# Designing an antibody against glutathione peroxidase

The target, glutathione peroxidase: MAVKDLVNNSIDENTVTIFSKSWCPHCKAAKALFEAKYPDVQKKIFELDLMDEGAEIQNYLYEKTGQRTVPNVFVKKEHIGGNDDTQAANKSGKLQTLINA

The starting antibody Fv, numbered sequentially along each chain: VH: QVQLVQSGAEVKKPGSSVKVSCKASGYTSTRAIISWVRQAPGQGLEWIGGIVPVSGETNYNAKFQGRVTITVDKSTTTAYMELSSLRSEDTAVYFCARETYGEAYTEDVVWGQGTTVTVSS VL: DIQMTQSPSSLSASVGDRVTITCKASQSIYIYLAWYQQKPGKAPKFLIYAASKRASGVPDRFSGSGSGTDFTLTISSLQPEDFATYFCQQQFSLPLTFGQGTKLEIK

Predicted structure:
């Protein structure tokens, strides 16, 4: 499966999609937020450093969103951003509104 | 089932280097991280560093930065940890550990049997 | 570096007892905490991950709880094979760090 299809299908098929790296504390903070607040929501998490395609996925995400960094978070097909954006979206109620819609 | 078999005990003089091997056997997952941890006699556990075999990315405890090198040979499924400029304080049992990453967390850790490194004059 | 402080350093208990071991992190590690069991002369054995999830093959008398900075390992009914040293490890930020250990001895 081409990287573009893998990324786009995963975002389309899951309520929450997180592109992450296994050592990254910001990624771990974002994942912890969803575990605590939305434990039963369908999630897909990619650990790019554990994947052969990791760099290619990250390049495609930059092309798609303008974001080079991890975590790179999508909720209900919408690009949320990195960890700071995700925490802010939680605090504002945006994540809950998107997930409930 | 994964098993990790480490190389045998080493007796070293101060100032020398030691290279410990850690060979994986059995089924191995591609979502693995190989870590090295040591335990001085009667002491707790100290993380030295690790390597992600897929990417080759390494991370080291700053305490050992400049003295430690961690590598992997994917063709033999063997990881190596080399520690240089040995001191008596480096006397310890050195363990490798293979961490298997699940969906979001490390979900399994398999340890090698340990390699005793003794540094004495 | 994130410091992990265990309490107590040692304890004595009898078979059948319920014991609780605590681990405190110097800053939030969310739920990224593991517990290990180690017997003399052996490698550590993986018990708990993500603060509360049991590793494969671990008896259900072992349970973990906590988040943030305060974590607990509980053994609900001690068995003879449970006398060992227990370590917590934070898995949130590099360098990965361990607690100093809690030695559980037979009374």
């Amino acid at each position: 499966m081409a990287v573009k299809d893998l990324v786009n299908n995963s975002i389309d098929e899951n309520t929450v999609t997180i592109f992450s790296k296994s050592w990254c504390p910001h990624c771990k903070a974002a994942k912890a937020l969803f575990e605590a607040k939305y434990p039963d929501v369908q999630k897909k998490i990619f650990e790019l450093d554990l994947m052969d395609e990791g760099a290619e996925i990250q390049n495609y995400l930059y092309e798609k969103t303008g974001q080079r960094t991890v975590p790179n978070v999508f909720v209900k097909k919408e690009h949320i951003g990195g960890n700071d954006d995700t925490q802010a979206a939680n605090k504002s109620g945006k994540l809950q509104t998107l997930i409930n819609a | 089932q994964v098993q990790l078999v480490q190389s045998g005990a080493e007796v070293k003089k101060p100032g020398s280097s030691v290279k410990v091997s850690c060979k994986a056997s059995g089924y191995t997952s591609t979502r693995a991280i190989i870590s090295w941890v040591r335990q001085a006699p009667g002491q707790g556990l100290e993380w030295i560093g690790g390597i992600v075999p897929v990417s080759g990315e390494t991370n080291y405890n700053a305490k050992f930065q400049g003295r430690v090198t961690i590598t992997v040979d994917k063709s033999t499924t063997t990881a190596y940890m080399e520690l240089s400029s040995l001191r008596s304080e480096d006397t310890a049992v050195y363990f490798c550990a293979r961490e298997t990453y699940g969906e979001a967390y490390t979900e399994d850790v398999v340890w090698g049997q340990g390699t005793t490194v003794t540094v004495s004059s | 570096d994130i410091q992990m402080t265990q309490s107590p350093s040692s304890l004595s208990a009898s078979v059948g007892d319920r014991v609780t071991i605590t681990c405190k992190a110097s800053q939030s590690i969310y739920i990224y905490l593991a517990w290990y069991q180690q017997k003399p002369g052996k490698a550590p054995k993986f018990l708990i991950y993500a603060a509360s999830k049991r590793a494969s093959g671990v008896p259900d008398r072992f349970s973990g709880s906590g988040s943030g900075t305060d974590f607990t390992l509980t053994i609900s009914s001690l068995q003879p094979e449970d006398f060992a040293t227990y370590f917590c490890q934070q898995q949130f930020s590099l360098p990965l760090t361990f607690g100093q250990g809690t030695k559980l001895e037979i009374k």

Every structure and change in binding described here is a computed prediction, not a measurement.

## The light-chain loops and the helix around target K28

Trial 1. Is combining VH T30D and E103D with VL Y32F and F92W harmful or helpful?

Prediction: Very harmful, apparently, so the starting design remains the incumbent, the best so far and the basis for the next trial. VL Y32, in CDR-L1, hydrogen-bonds to the backbone of target K28. Phenylalanine still lies against K28 but has no hydroxyl to make that bond. VL W92 adds contact with target A29 and a backbone hydrogen bond to K28, while both VH positions are marginal before and after. The missing hydroxyl is a plausible cause, though four mutations share the result.

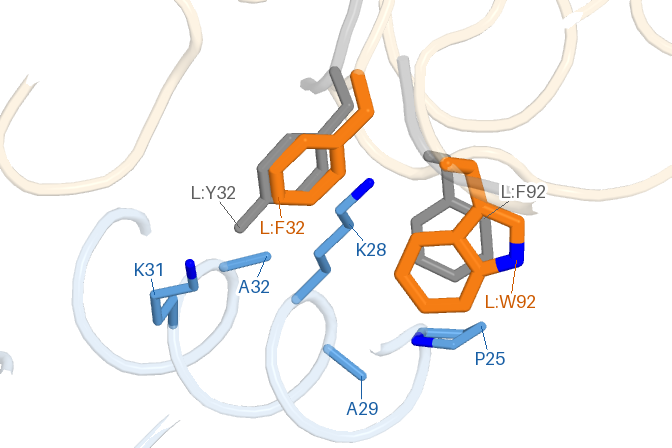
VL F92W and Y32F near target P25, K28 and A32, with old side chains gray, new ones orange and target residues blue. The close-ups each come from a single predicted structure, whose polar contacts are dashed; the text follows the consensus of the predictions, so the two can differ.

Trial 2. What would you expect from VH V52M and A104Q together with VL F92T and L94Y?

Prediction: Expect much weaker binding. In the incumbent, VH V52 and VL L94 rest against target W23, VL F92 covers target P25 and K28, and the backbone of VH A104 bonds to target K31. The variant cannot be placed reliably, so its contacts are unknown. Reshaping several nonpolar contacts at once may spoil the fit.

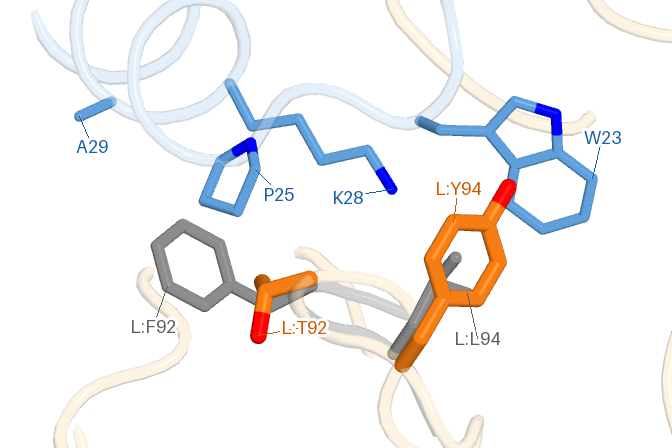
VL F92T and L94Y, overlaid on the incumbent's pose near target W23, P25 and K28.

Trial 3. Is the VL Y30R variant a stronger binder?

Prediction: No, it is a weaker one. The CDR-L1 tyrosine lies across target A29 and A32, whereas arginine reaches only A32. Elsewhere, VH A104 loses its bond to target K31, and VH S55 gains one to the backbone of target D49. Two alanines on a helix offer a shallow nonpolar surface, which probably suits a ring better than a flexible, charged chain.

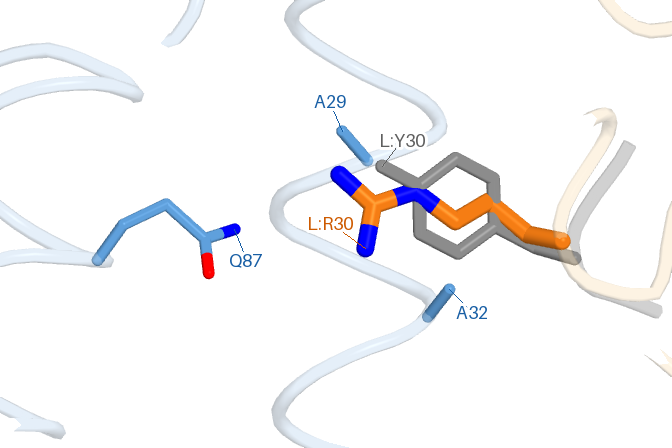
VL Y30R beside target A29 and A32.

Trial 4. What is the net effect of giving the incumbent VH E57D and VL Y32A?

Prediction: A net loss in binding. Alanine at VL 32 gives up both the packing and the hydrogen bond with target K28. The shorter acid at VH 57, in CDR-H2, no longer crowds the like-charged target D49, and target E35 gains contact with VL I31 and a salt bridge to VL K53. These benefits seem too small to replace the tyrosine, although neither mutation is tested alone.

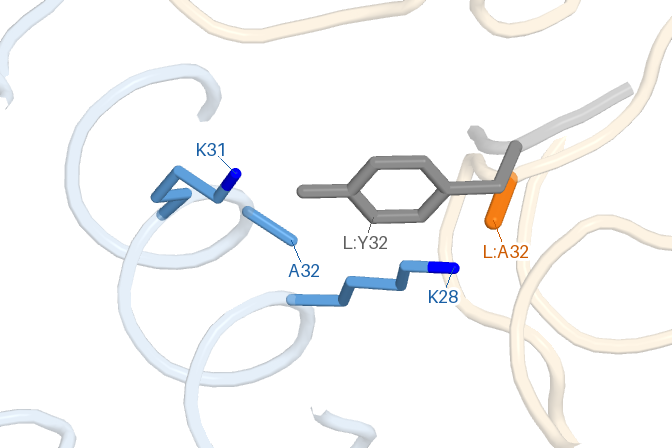
VL Y32A beside target K28, K31 and A32.

## The heavy-chain loops and their light-chain neighbours

Trial 5. Does pairing VH R31K with VH E103K harm or help?

Prediction: Neither, apparently, and the pair is not kept. In CDR-H1, lysine leans on target L50 as arginine does, both having long hydrocarbon stems. Position 103, in CDR-H3, only grazes target K43, I45 and E47 with either charge, which may explain why the reversal matters little here.

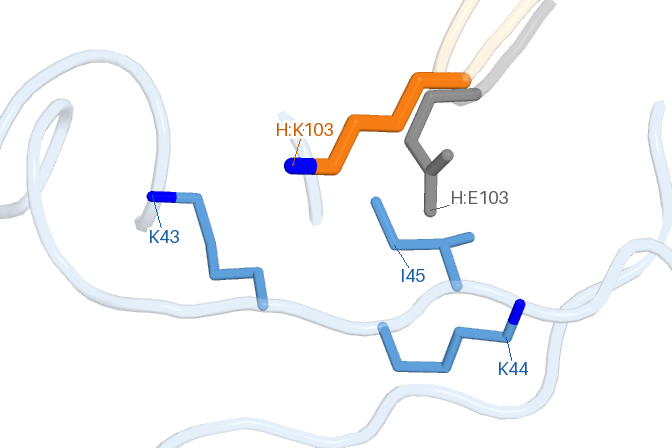
VH E103K beside target K43, K44 and I45.

Trial 6. What should happen with VH I33M, S55R and Y101H plus VL Y32E?

Prediction: Binding is likely to be far weaker. The original VH I33 touches target W23, VH Y101 meets target S22 and L50, and VL Y32 holds target K28, while VH S55 only brushes target D49. No dependable pose emerges for the variant. Trading two contacting tyrosines for smaller, more polar residues may be costly, but no single mutation can be blamed.

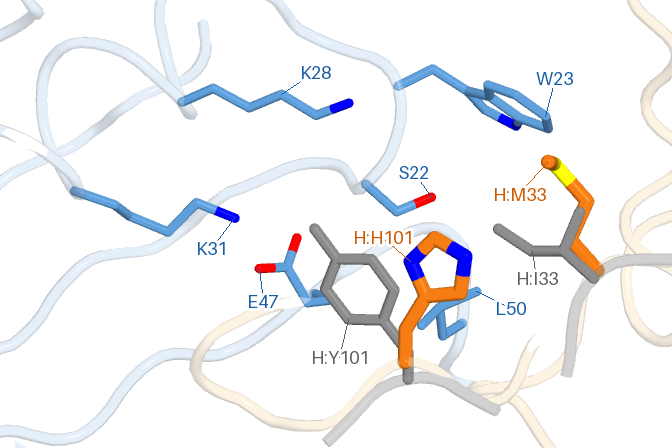
VH Y101H and I33M, overlaid on the incumbent's pose near target S22, W23 and L50.

Trial 7. Do VH V52W and VL F92V make a stronger binder?

Prediction: No, a much weaker one. Tryptophan in CDR-H2 contacts target W23 just as valine does, finding no new partner for its bulk. In CDR-L3, valine keeps target K28 but loses P25. VH A104 also loses its bond to target K31, although VH E57 escapes the repulsion of target D49. Crowding at one site and lost coverage at the other could both contribute.

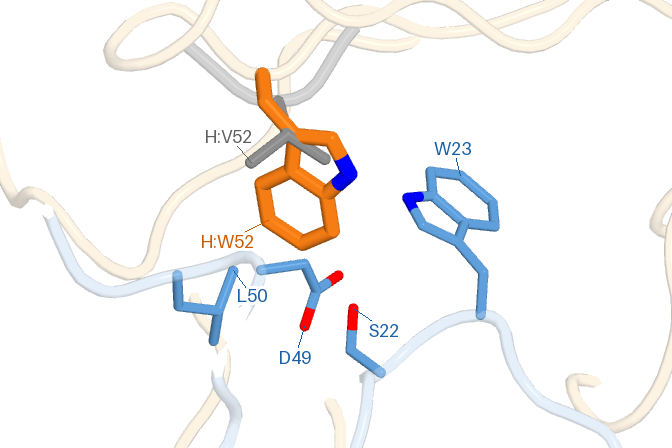
VH V52W beside target W23, D49 and L50.

Trial 8. What is the net effect of VL Y30I with VL Y32D?

Prediction: A large net loss, leaving the starting design as the incumbent. These mutations remove both CDR-L1 rings that cover target K28, A29 and A32. The variant's placement is too uncertain to read contacts from. Aspartate might look like a partner for lysine, but it probably cannot reproduce tyrosine's reach and broad surface.

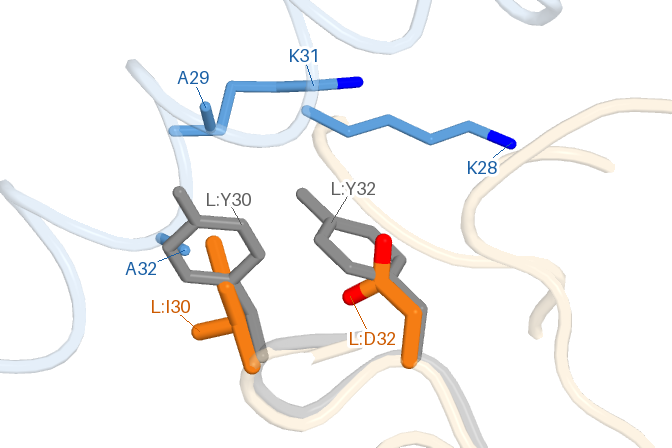
VL Y30I and Y32D, overlaid on the incumbent's pose near target K28, A29 and A32.

## Around target W23

Trial 9. Is VL L94T harmful or helpful?

Prediction: Helpful, apparently, and this variant becomes the incumbent. Threonine preserves leucine's CDR-L3 contact with target W23. The new contacts appear on the other chain: VH V52 reaches target L50, and VH S55 settles against target D49 and hydrogen-bonds to its backbone. A smaller residue beside W23 may let the antibody seat more closely.

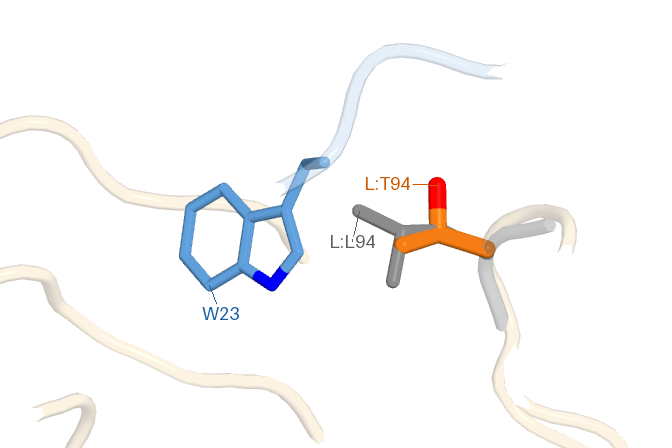
VL L94T beside target W23.

Trial 10. What would you expect if VL L96Y were added?

Prediction: Expect roughly unchanged binding, so the incumbent stays. Leucine at this CDR-L3 position has no lasting contact, while tyrosine touches target W23 and hydrogen-bonds to target K28. The backbone of VL F92 also bonds to K28. However, packing is lost between VL T94 and target W23 and between VH S55 and target D49, so gains and losses may cancel.

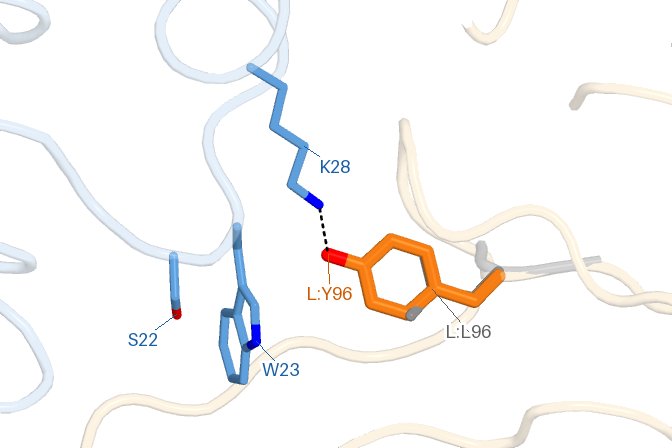
VL L96Y beside target S22, W23 and K28.

Trial 11. Is the variant with VH I33L, S55G, E57S and N59S a stronger binder?

Prediction: No, it binds more weakly and is dropped. VH positions 33 and 59 both stay in contact with target W23. Glycine at VH 55, however, loses the hold on target D49. Serine at VH 57 removes the repulsion with D49, but also the salt bridge that the incumbent's glutamate makes to target K21. The lost polar contacts of CDR-H2 are the likeliest explanation.

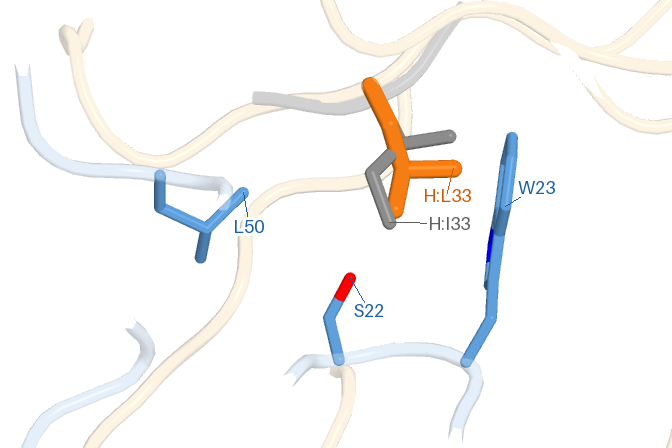
VH I33L beside target S22, W23 and L50.

## CDR-H3 and the strand around target I45

Trial 12. What is the net effect of VH E103K together with VH A104F?

Prediction: A net gain in binding, and both mutations are carried forward. Where glutamate only skims the strand, VH K103 lies against target K43 and I45 and bonds to the K43 backbone. VH 104 trades alanine's backbone bond to target K31 for packing against K31, E35, K43 and I45. VH Y105 also gains a hydrogen bond to target E35, and VL F92 reaches target A29. The stems of charged residues can offer useful nonpolar surface. Since E103K brings no gain alongside R31K in trial 5, any benefit from it probably depends on its surroundings.

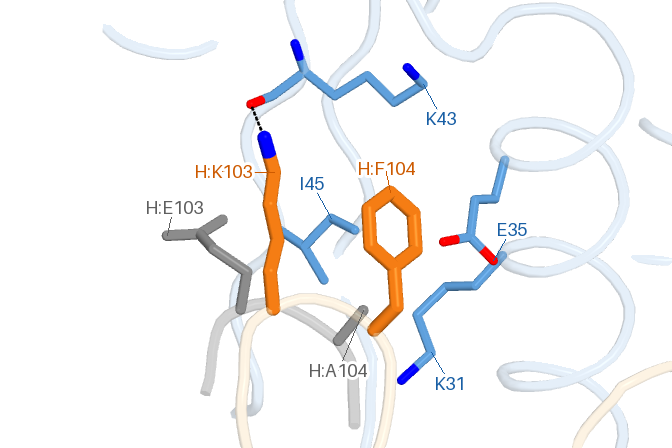
VH A104F and E103K beside target K31, E35, K43 and I45.

Trial 13. Does VH F104V harm or help?

Prediction: Neither, apparently, and phenylalanine stays. Valine makes only glancing contact with target K31, E35 and I45. VH K103 also lets go of target K43, and VH Y105 loses its bond to target E35. The contacts do not explain the unchanged outcome, which cautions against crediting the previous gain to the ring alone.

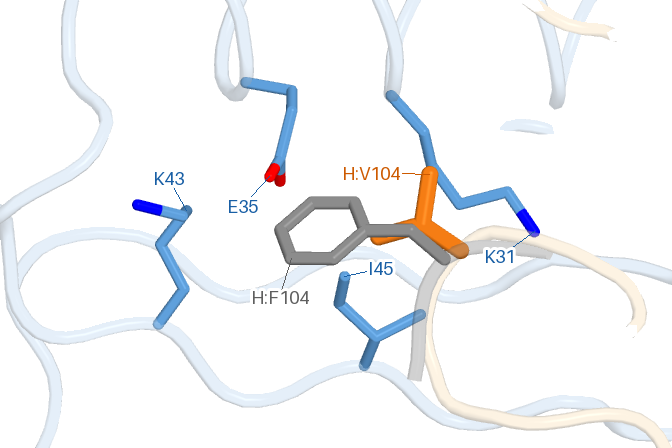
VH F104V beside target K31, E35, K43 and I45.

## Across the interface, from target K28 to L50

Trial 14. What would you expect from VH A32V and T100Y with VL I31K and L96Y?

Prediction: Expect stronger binding, probably, and all four join the incumbent. VL Y96 again reaches target W23 and K28 where leucine does not, this time without displacing VL T94. VH E57 gains packing against target D49, and the backbone of VH K103 bonds to target K31. The other three mutated positions have little or no target contact before or after, so they may act through loop shape. L96Y alone is neutral in trial 10, so the credit stays with the group.

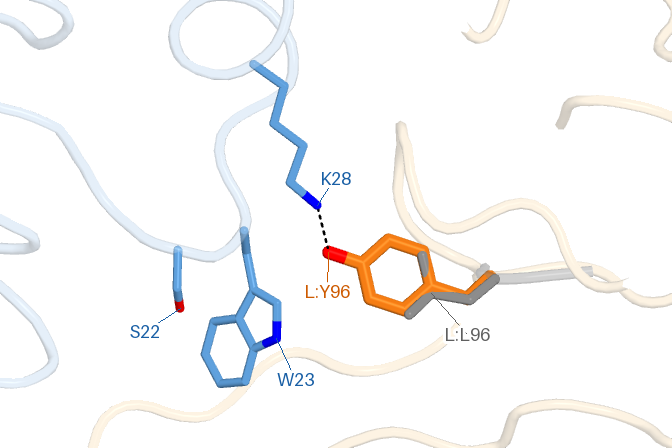
VL L96Y beside target S22, W23 and K28.

Trial 15. Do VH V54W and the reversion VL Y96L give a stronger binder?

Prediction: No, a weaker one, and neither is kept. Valine in CDR-H2 nestles against target L50, M51 and D52. Tryptophan gains a hydrogen bond to D52 but leaves the other two, perhaps because it is too large for this loop. Meanwhile VL 96 loses target W23 and K28, so either mutation could account for the decline.

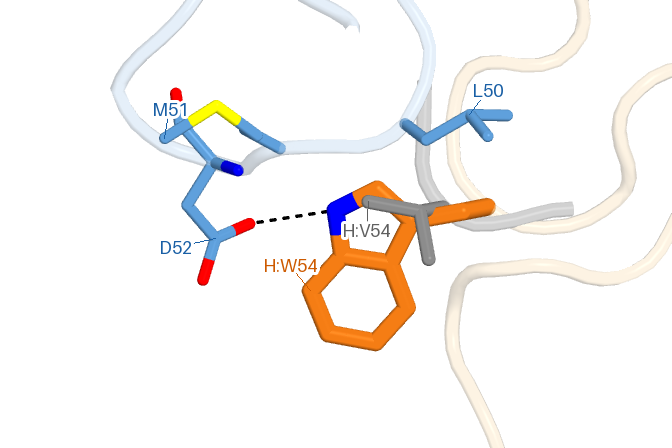
VH V54W beside target L50, M51 and D52.

Trial 16. What is the net effect of VH R31H and E57D with VL Q91N and F92A?

Prediction: A net loss, so the incumbent stands. VH H31 retains the contact with target L50, and VL N91 retains the backbone bond to target K28. But aspartate at VH 57 loses the salt bridge to target K21 and the packing on D49 while remaining near that residue's negative charge. Alanine at VL 92 largely uncovers target P25, K28 and A29. Both side chains appear too short for their roles.

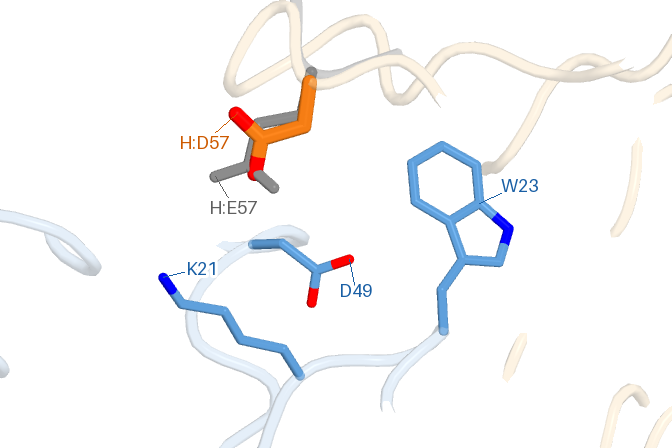
VH E57D beside target K21, W23 and D49.

Trial 17. Is VH Y101F with VL S93T harmful or helpful?

Prediction: Neither, apparently, and the incumbent is retained. Phenylalanine in CDR-H3 loses tyrosine's hydrogen bond to target K31 but still covers S22, E47 and L50. Threonine in CDR-L3 touches target P25 as serine does. Contacts from VH E57 to target D49 and from VL F92 to target A29 also lapse. At VH 101, the ring seems to matter more than its hydroxyl.

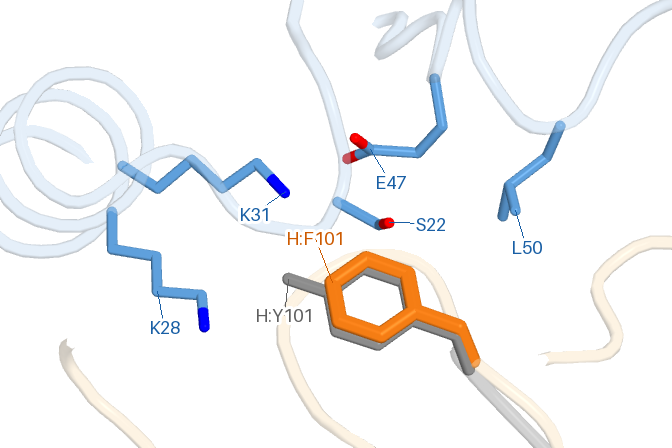
VH Y101F beside target S22, K31, E47 and L50.

## The whole interface

The best design is the incumbent from trial 14: VH: QVQLVQSGAEVKKPGSSVKVSCKASGYTSTRVIISWVRQAPGQGLEWIGGIVPVSGETNYNAKFQGRVTITVDKSTTTAYMELSSLRSEDTAVYFCAREYYGKFYTEDVVWGQGTTVTVSS VL: DIQMTQSPSSLSASVGDRVTITCKASQSIYKYLAWYQQKPGKAPKFLIYAASKRASGVPDRFSGSGSGTDFTLTISSLQPEDFATYFCQQQFSTPYTFGQGTKLEIK

It carries VH A32V, T100Y, E103K and A104F, with VL I31K, L94T and L96Y. It is predicted to bind far better than the starting design, and its interface is modelled with confidence.

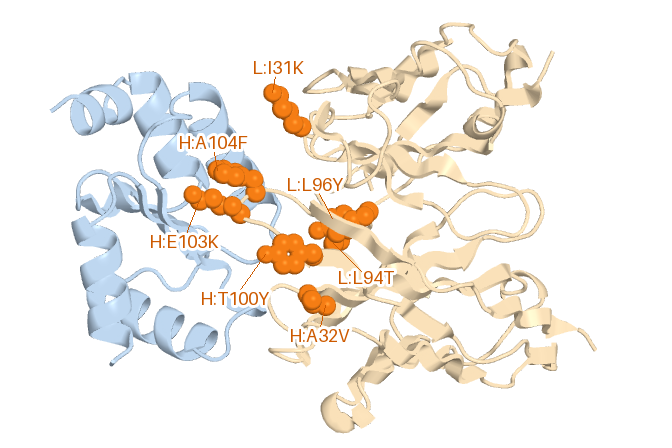
The final complex, with the target pale blue, the binder pale orange and side chains that differ from the start as orange spheres.

Along the target helix, the predictions favor aromatic side chains: VL Y30 over A29 and A32, VL Y32 bonded to the K28 backbone, and VL F92 over P25 and K28. Every variant that replaces one of these fares worse, although only VL Y30 is changed alone.

Around target W23, they favor modestly sized residues at VH I33, V52 and N59 and at VL T94, where threonine outperforms leucine. VL Y96 links target W23 to K28, but is favored only in combination. The target loop near L50 appears to suit a compact VH V54, a hydrogen-bonding VH S55 and a VH E57 long enough to reach target K21.

In CDR-H3, the predictions support a ring at VH 101 and lysine at VH 103 beside a nonpolar residue at VH 104, where phenylalanine and valine do about equally well. They argue against shrinking or charging the light-chain aromatics, putting tryptophan in place of the CDR-H2 valines, and stripping that loop of its polar contacts, though most of this evidence comes from combined mutations.